The target is the chemotaxis response regulator CheY from Propionispora: MPRILIVDDSRLFRDSLKKMIEPRLSSEYAEAANGIEALEKHRSFQPDIIFTGIVMPPPDGIALLKIISEIDNKAVLVIISALGSQPAVYKECMTAGAFAVLTKPLKHEMILSVINSIQSELKIGV

The starting design is an 84-residue minibinder: MRRRREFRRAVRAFRRAWRRYRRRLRRLFRERRRRGGLDRSQLVAVLFILAYFAGLGAEQISRIFEFFENEEFREELREIVFSD

Folding the sequences together gives this model.
């Protein structure tokens, strides 16, 4: 079962995201409210997939993406943010190592599509 | 006074972590501005990556990062990074 870390300051959003993922992928979950907690959870939980927002106290989601990409070459990192539709933000996230950038508000089709893509990525090299 | 002791303790902890992990960090930042030094955002990344390798918890990281807002603390960290 893949291990999923959800990083966002809103518990309601984290719960909503879990409900959207659960029907598509049987998973173990950990949660973090900010980037500092996310780094601690990355170490202790060893996630396969990380969903993170952008706007939060340092390290923000883009910094978190850069940090984790430098120390972990296996985890799949997905950005979810209202800012994701801005071309400059999208480019910065993808350059920093994001697997995907999803724009809030989330649609069911977005989650379905990204989960299918992640499952294909996780099978690479098997 | 208590803040000053904690400041110095944090600088020493950073120096110890840097000496232990600096080879890995230099490799990680090889393609960035490694020849031109570390800007503020890169120094932030160094701090969090060192804390990660040292196994620090979120509360410990938060306390250390509070000193990062202090310009003198950042200067001390830069000095450590570039003296070796």
């Amino acid at each position: 079962m893949p291990r999923i870390l959800i990083v966002d300051d809103s518990r309601l959003f984290r719960d909503s995201l879990k409900k959207m993922i659960e029907p598509r992928l049987s998973s173990e979950y950990a949660e973090a409210a900010n980037g500092i907690e996310a780094l601690e959870k990355h170490r202790s939980f060893q996630p396969d997939i990380i969903f993170t927002g952008i706007v939060m106290p340092p390290p923000d989601g883009i910094a978190l993406l850069k940090i984790i990409s430098e120390i972990d070459n296996k985890a799949v990192l997905v950005i979810i943010s209202a800012l994701g539709s801005q071309p400059a933000v999208y480019k910065e996230c993808m350059t920093a190592g994001a697997f995907a950038v999803l724009t809030k508000p989330l649609k069911h089709e977005m989650i379905l599509s990204v989960i299918n893509s992640i499952q294909s990525e996780l099978k690479i090299g098997v | 006074m208590r803040r000053r002791r904690e400041f110095r303790r944090a600088v020493r902890a950073f120096r110890r972590a840097w000496r232990r992990y600096r080879r890995r960090l230099r490799r990680l930042f090889r393609e960035r501005r490694r020849r031109g030094g570390l800007d503020r955002s890169q120094l932030v990344a160094v701090l969090f990556i060192l804390a990660y390798f040292a196994g620090l918890g979120a509360e410990q990281i938060s306390r250390i990062f509070e000193f990062f807002e202090n310009e003198e603390f950042r200067e001390e960290l830069r000095e450590i990074v570039f003296s070796d």

The site comprises the target's helical residues I36, E37, L39, E40, H42, R43, K66, I67, E70 and I71, and its loop residues Q46, P58 and P59. All structures here are computed, so read every effect on binding as a prediction, not a measurement. Each mutant is built on the best design so far, called the working design, and every swap is in the binder.

## Mutant 1: G57T

G57, in a binder loop, grazes the target's E40. Compared with the starting design, G57T is predicted to bind better, and it becomes the working design. Threonine makes the same marginal contact, so the interface does not explain the gain. It may restrain a loop that glycine leaves flexible.

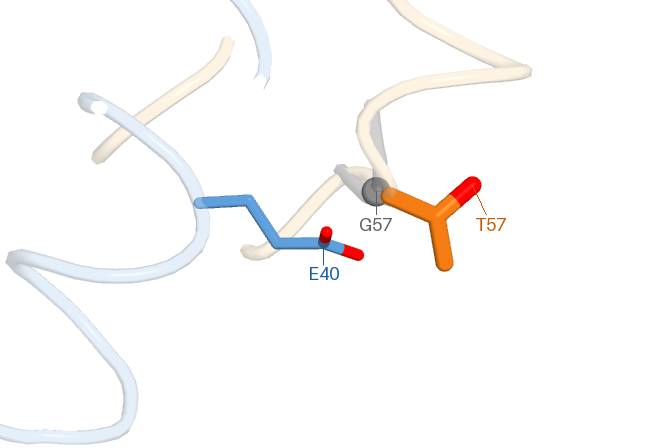
G57T beside the target's E40, with the old side chain gray, the new one orange and target residues blue. Throughout, dashed lines are the polar contacts of just the one model drawn; some don't hold up in repeat predictions, and the text doesn't count them.

## Mutant 2: F65L

F65, in the binder's third helix, rests against the target's P58. In the models, F65L seems unfavorable to binding, so F65 stays. The mutant cannot be placed reliably on the target. Aromatic rings stack well on proline, and leucine probably offers a poorer surface.

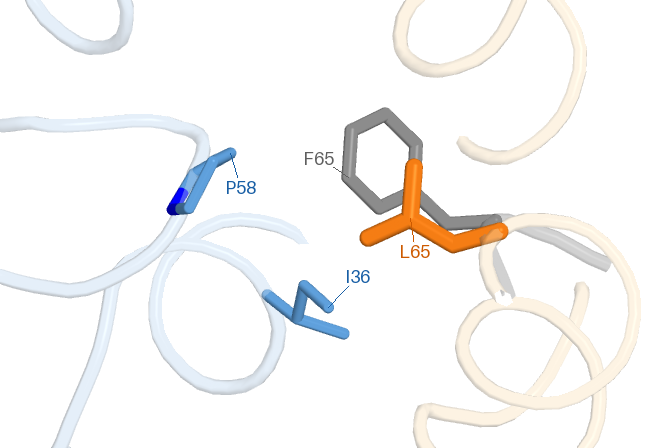
F65L with the target's I36 and P58.

## Mutant 3: F48Y

F48, in the second helix, nestles among the target's I36, L39, P59 and I67. Predicted binding after F48Y is far worse than that of the working design, which is retained. No dependable pose emerges. Tyrosine adds only a hydroxyl, but this hydrophobic pocket may offer it neither room nor a hydrogen-bond partner.

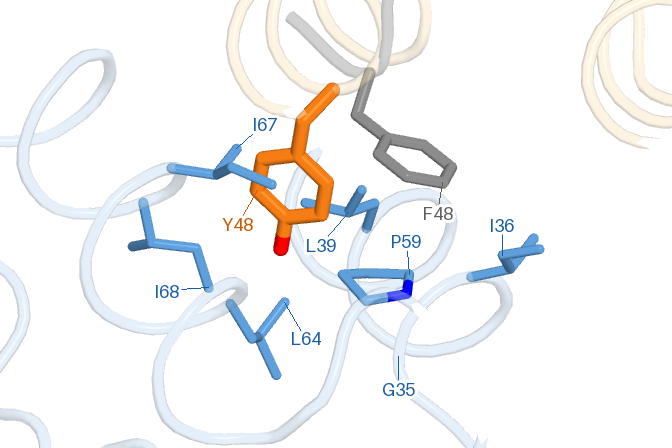
F48Y overlaid on the working design's pose, with target residues including I36, L39, P59 and I67.

## Mutant 4: Y52L

Y52, one turn further along, hydrogen-bonds to the target's H42 and lies against H42, R43 and I71. Introducing Y52L sharply lowers predicted affinity, and the swap is dropped. The binding pose becomes uncertain. Leucine is hydrophobic, but probably misses both the ring's broad surface and the hydroxyl's hydrogen bond.

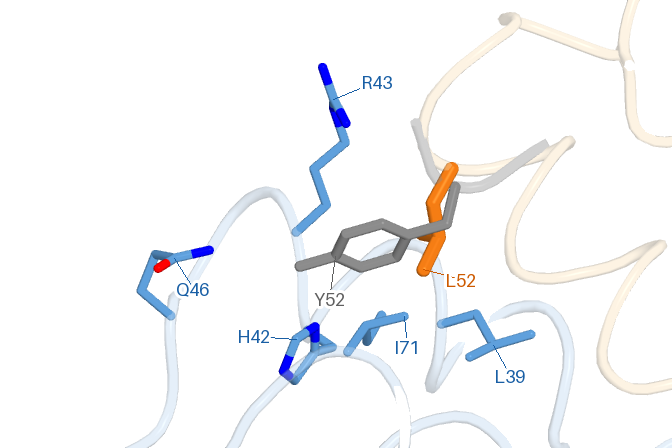
Y52L with the target's L39, H42, R43, Q46 and I71.

## Mutant 5: L28F+A45R

L28, in the first helix, brushes the target's E70, while A45, in the second, brushes I67. Together, the swaps raise predicted affinity, and both join the working design.

F28 still only skims E70. R45 lies along the target's K66 and I67, although this brings its positive charge near that of K66. The added packing may outweigh the repulsion, but neither swap is tested alone, so the credit belongs to the pair.

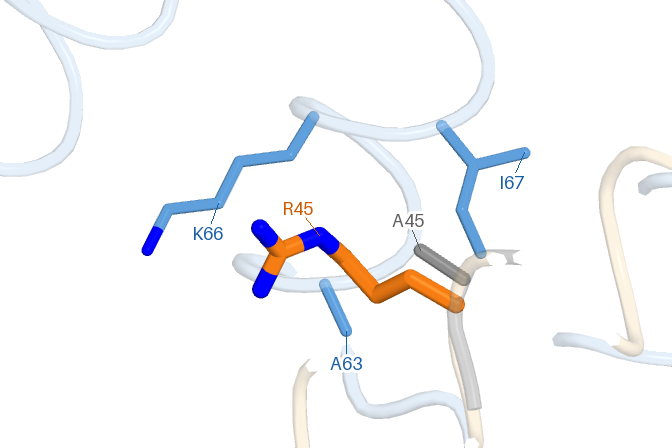
A45R with the target's A63, K66 and I67.

## Mutant 6: Y52K

The binder's Y52 holds its hydrogen bond to H42 and its packing against H42, R43 and I71. Against the working design, Y52K is predicted to bind far worse and is set aside. The model finds no convincing placement. Like leucine, lysine lacks the ring and hydroxyl, and its charge may also be unwelcome near the target's R43.

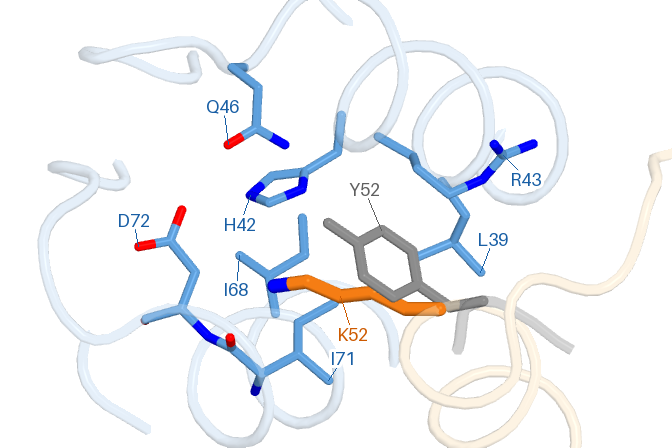
Y52K overlaid on the working design's pose, with target residues including H42, R43 and I71.

## Mutant 7: I49L

I49, in the second helix, leans on the target's E70. I49L appears unfavorable to predicted binding, so isoleucine remains. Leucine touches both I67 and E70, so lost contact is not the explanation. Isoleucine's branching close to the backbone may simply fit better.

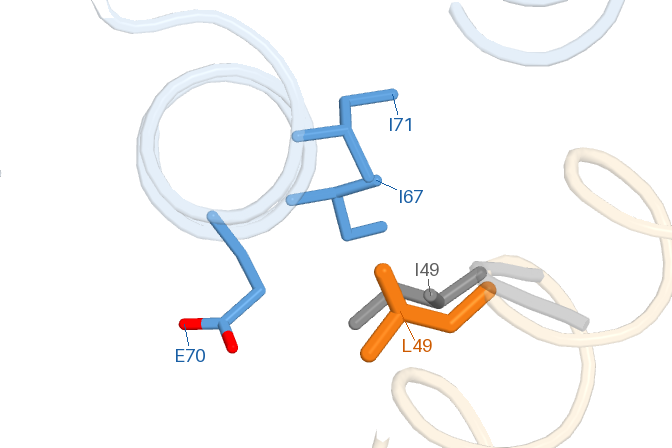
I49L with the target's I67, E70 and I71.

## Mutant 8: R2S

R2, at the binder's N-terminal end, has no lasting contact with the target. Modelled binding after R2S is better than that of the working design, and the swap is carried forward. Serine also stays clear of the target, so contacts do not account for the improvement.

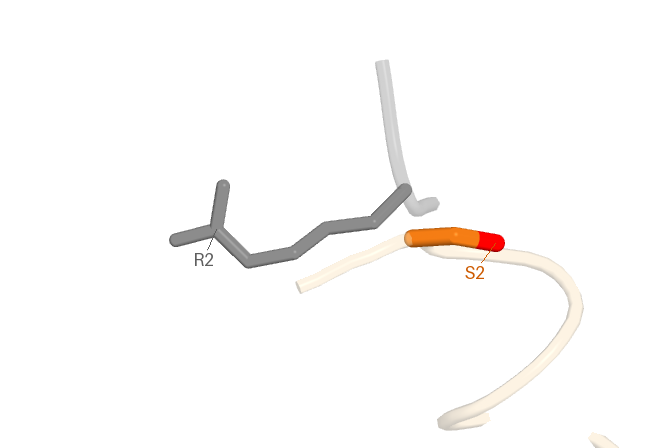
R2S, with no target residue near enough to show.

## Mutant 9: L56V

L56, in the loop before the third helix, makes no consistent contact with the target. Introducing L56V greatly lowers predicted affinity, so leucine is kept.

Valine makes no steady contact either, but the binder's nearby A58 loses its packing against the target's I36 and E37. L56 probably helps position the start of the third helix, which would let it shape the interface indirectly.

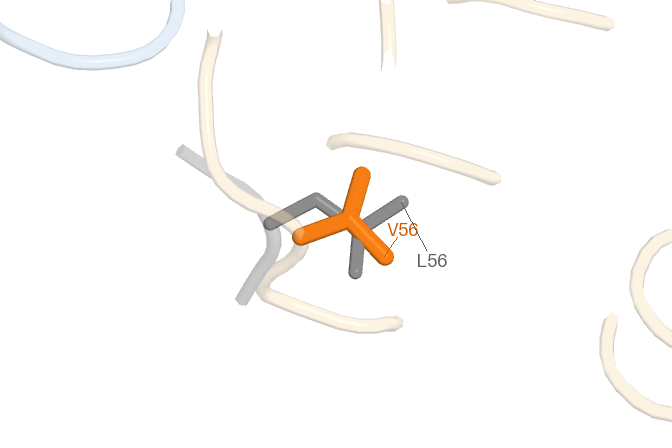
L56V, with no target residue in range.

## Mutant 10: I49N

The binder's I49 sits against the target's E70. Here is what I49N does in the models: it lowers affinity steeply, leaving the working design unchanged. The mutant has no reliable pose. Asparagine is polar and a poor helix former, which may explain why it fares worse than leucine.

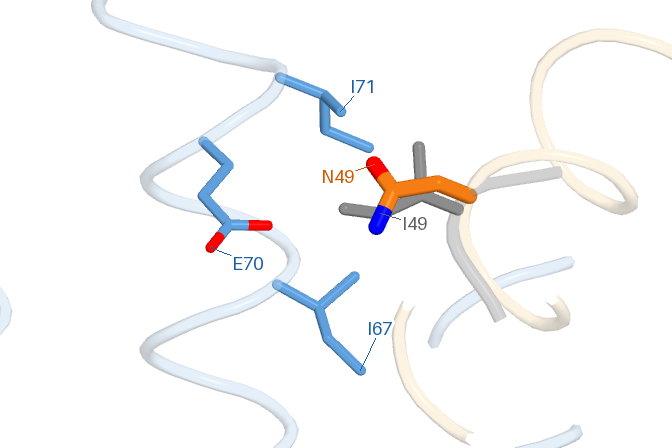
I49N with the target's I67, E70 and I71.

## Mutant 11: Y52T

Besides its side-chain contacts with H42, R43 and I71, the binder's Y52 shares a backbone hydrogen bond with R43. Y52T is predicted to bind far worse than the working design and is discarded. Its placement is unresolved. Threonine has a hydroxyl, but is probably too short to use it as tyrosine does. All three replacements point to a need for tyrosine's reach and ring.

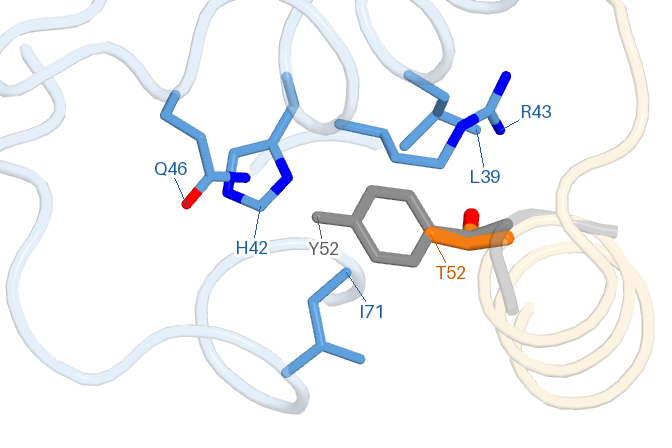
Y52T with the target's L39, H42, R43, Q46 and I71.

## Mutant 12: F53I

F53, in the second helix, covers the target's I71. F53I seems unfavorable to computed binding and is not adopted. Isoleucine loses I71 and only grazes R43, plausibly because it is shorter than phenylalanine.

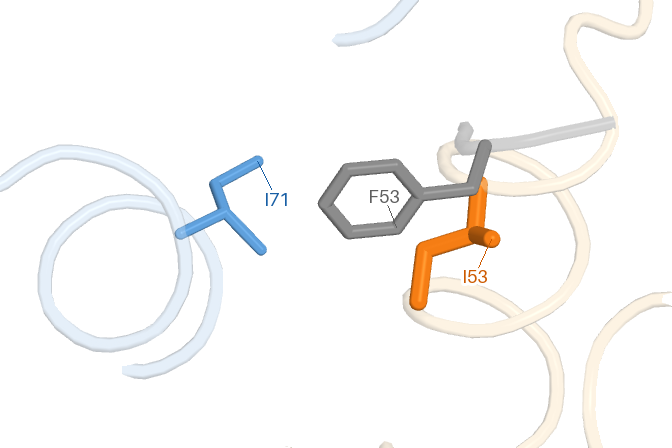
F53I beside the target's I71.

## Mutant 13: F48V+F53D

F48 fills the target pocket formed by I36, L39, P58, P59 and I67, while F53 meets I71. Predicted binding after the double swap is far worse than that of the working design, so both phenylalanines stay. No trustworthy pose is found. Valine probably underfills the pocket, and aspartate puts a charge by a hydrophobic patch, but their effects cannot be separated.

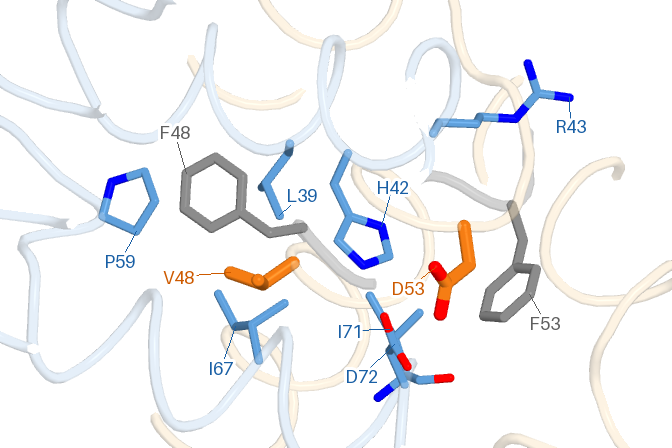
F48V+F53D overlaid on the working design's pose, with target residues including L39, P59, I67 and I71.

## Mutant 14: R32Q+F53M

R32, in the first helix, has no stable target contact, and F53 rests on the target's I71. Introducing R32Q+F53M leaves predicted affinity about the same, and neither swap is carried forward.

Q32 stays out of contact. M53, like isoleucine earlier, loses I71 and brushes R43, so losing that contact need not always be costly. Flexible methionine may be easier to accommodate, or R32Q may offset a loss.

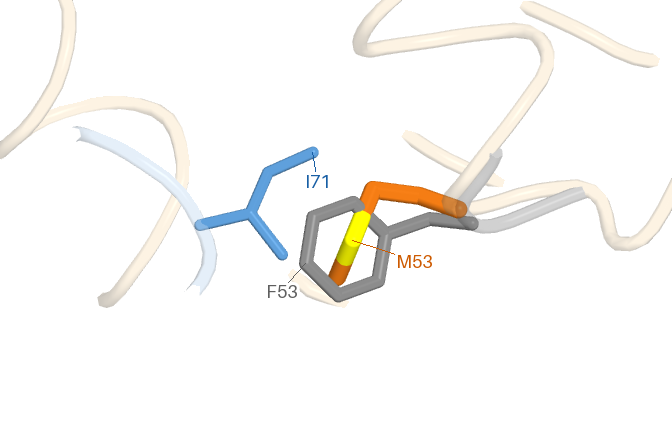
F53M beside the target's I71.

## Mutant 15: G55Q+T57N

In the binder's loop, G55 lightly touches the target's R43, and T57 skims E40. The pair leaves modelled affinity roughly unchanged, so the working design stands. Q55 gains packing and a backbone hydrogen bond with R43, while N57 grazes E40 and R43. Extra contacts here do not guarantee a predicted gain.

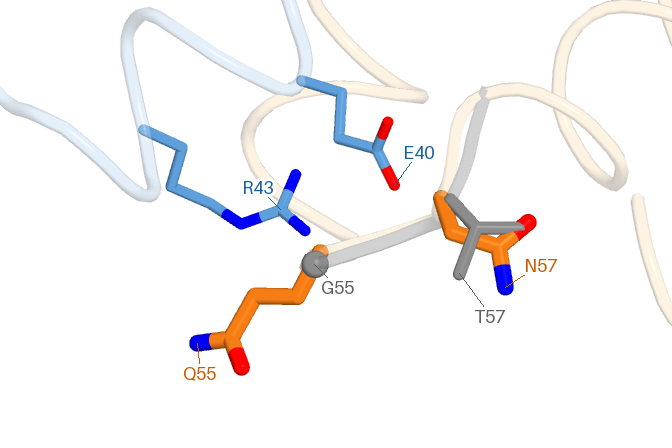
G55Q+T57N with the target's E40 and R43.

## Mutant 16: R45Q+A58L

R45 lies along the target's K66 and I67, near K66's like charge, and now forms a salt bridge with E70. A58, in the third helix, fits against I36, E37 and E40, with a backbone hydrogen bond to E40. Relative to the working design, this mutant is predicted to bind far worse and is not kept.

Q45 retains the packing but loses the salt bridge. L58 keeps I36 and E37 but loses E40, perhaps because its bulk pushes the backbone away. Either loss, or both, could be responsible.

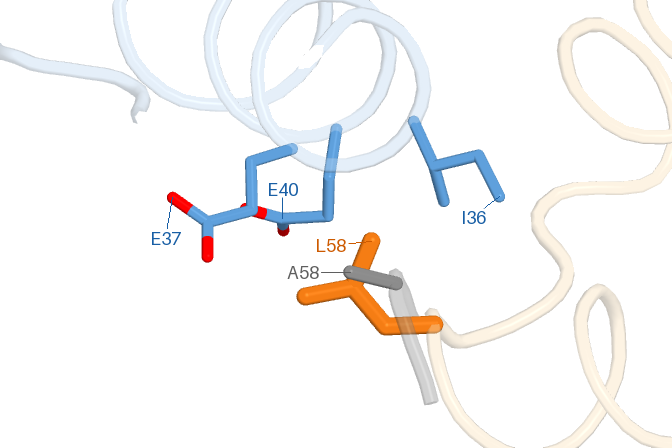
A58L with the target's I36, E37 and E40.

## What the target wants

The best design carries R2S+L28F+A45R+G57T and is predicted to bind far better than the start: MSRRREFRRAVRAFRRAWRRYRRRLRRFFRERRRRGGLDRSQLVRVLFILAYFAGLTAEQISRIFEFFENEEFREELREIVFSD

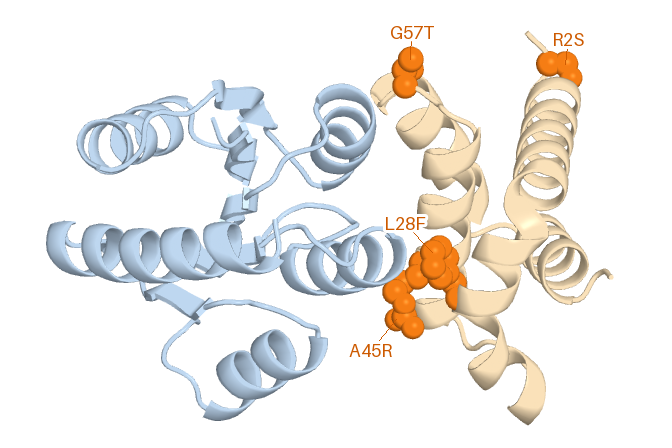
The final complex, with the target pale blue, the binder pale orange and side chains changed from the start as orange spheres.

The predictions favor an interface built on the binder's second helix. Position 48 suits phenylalanine, filling the pocket of the target's I36, L39, P58, P59 and I67. Position 52 suits tyrosine, which both packs and hydrogen-bonds at H42 and R43. Isoleucine is preferred at 49, beside E70, and phenylalanine at 53, over I71, though methionine there is tolerated alongside R32Q.

Around this core, the models favor F65 against the target's P58, with the binder's I61 meeting I36. They also support R45 bridging to E70, a small A58 close to E40, and F28 against E70 and I71, although these three are tested only in pairs. The binder's R24 adds an untested hydrogen bond to the backbone of I71. T57 and S2 are favored for reasons the contacts leave open.

The predictions argue against adding a hydroxyl at 48, giving up tyrosine at 52, placing a small polar residue at 49, or shortening L56, which matters despite having no steady contact with the target.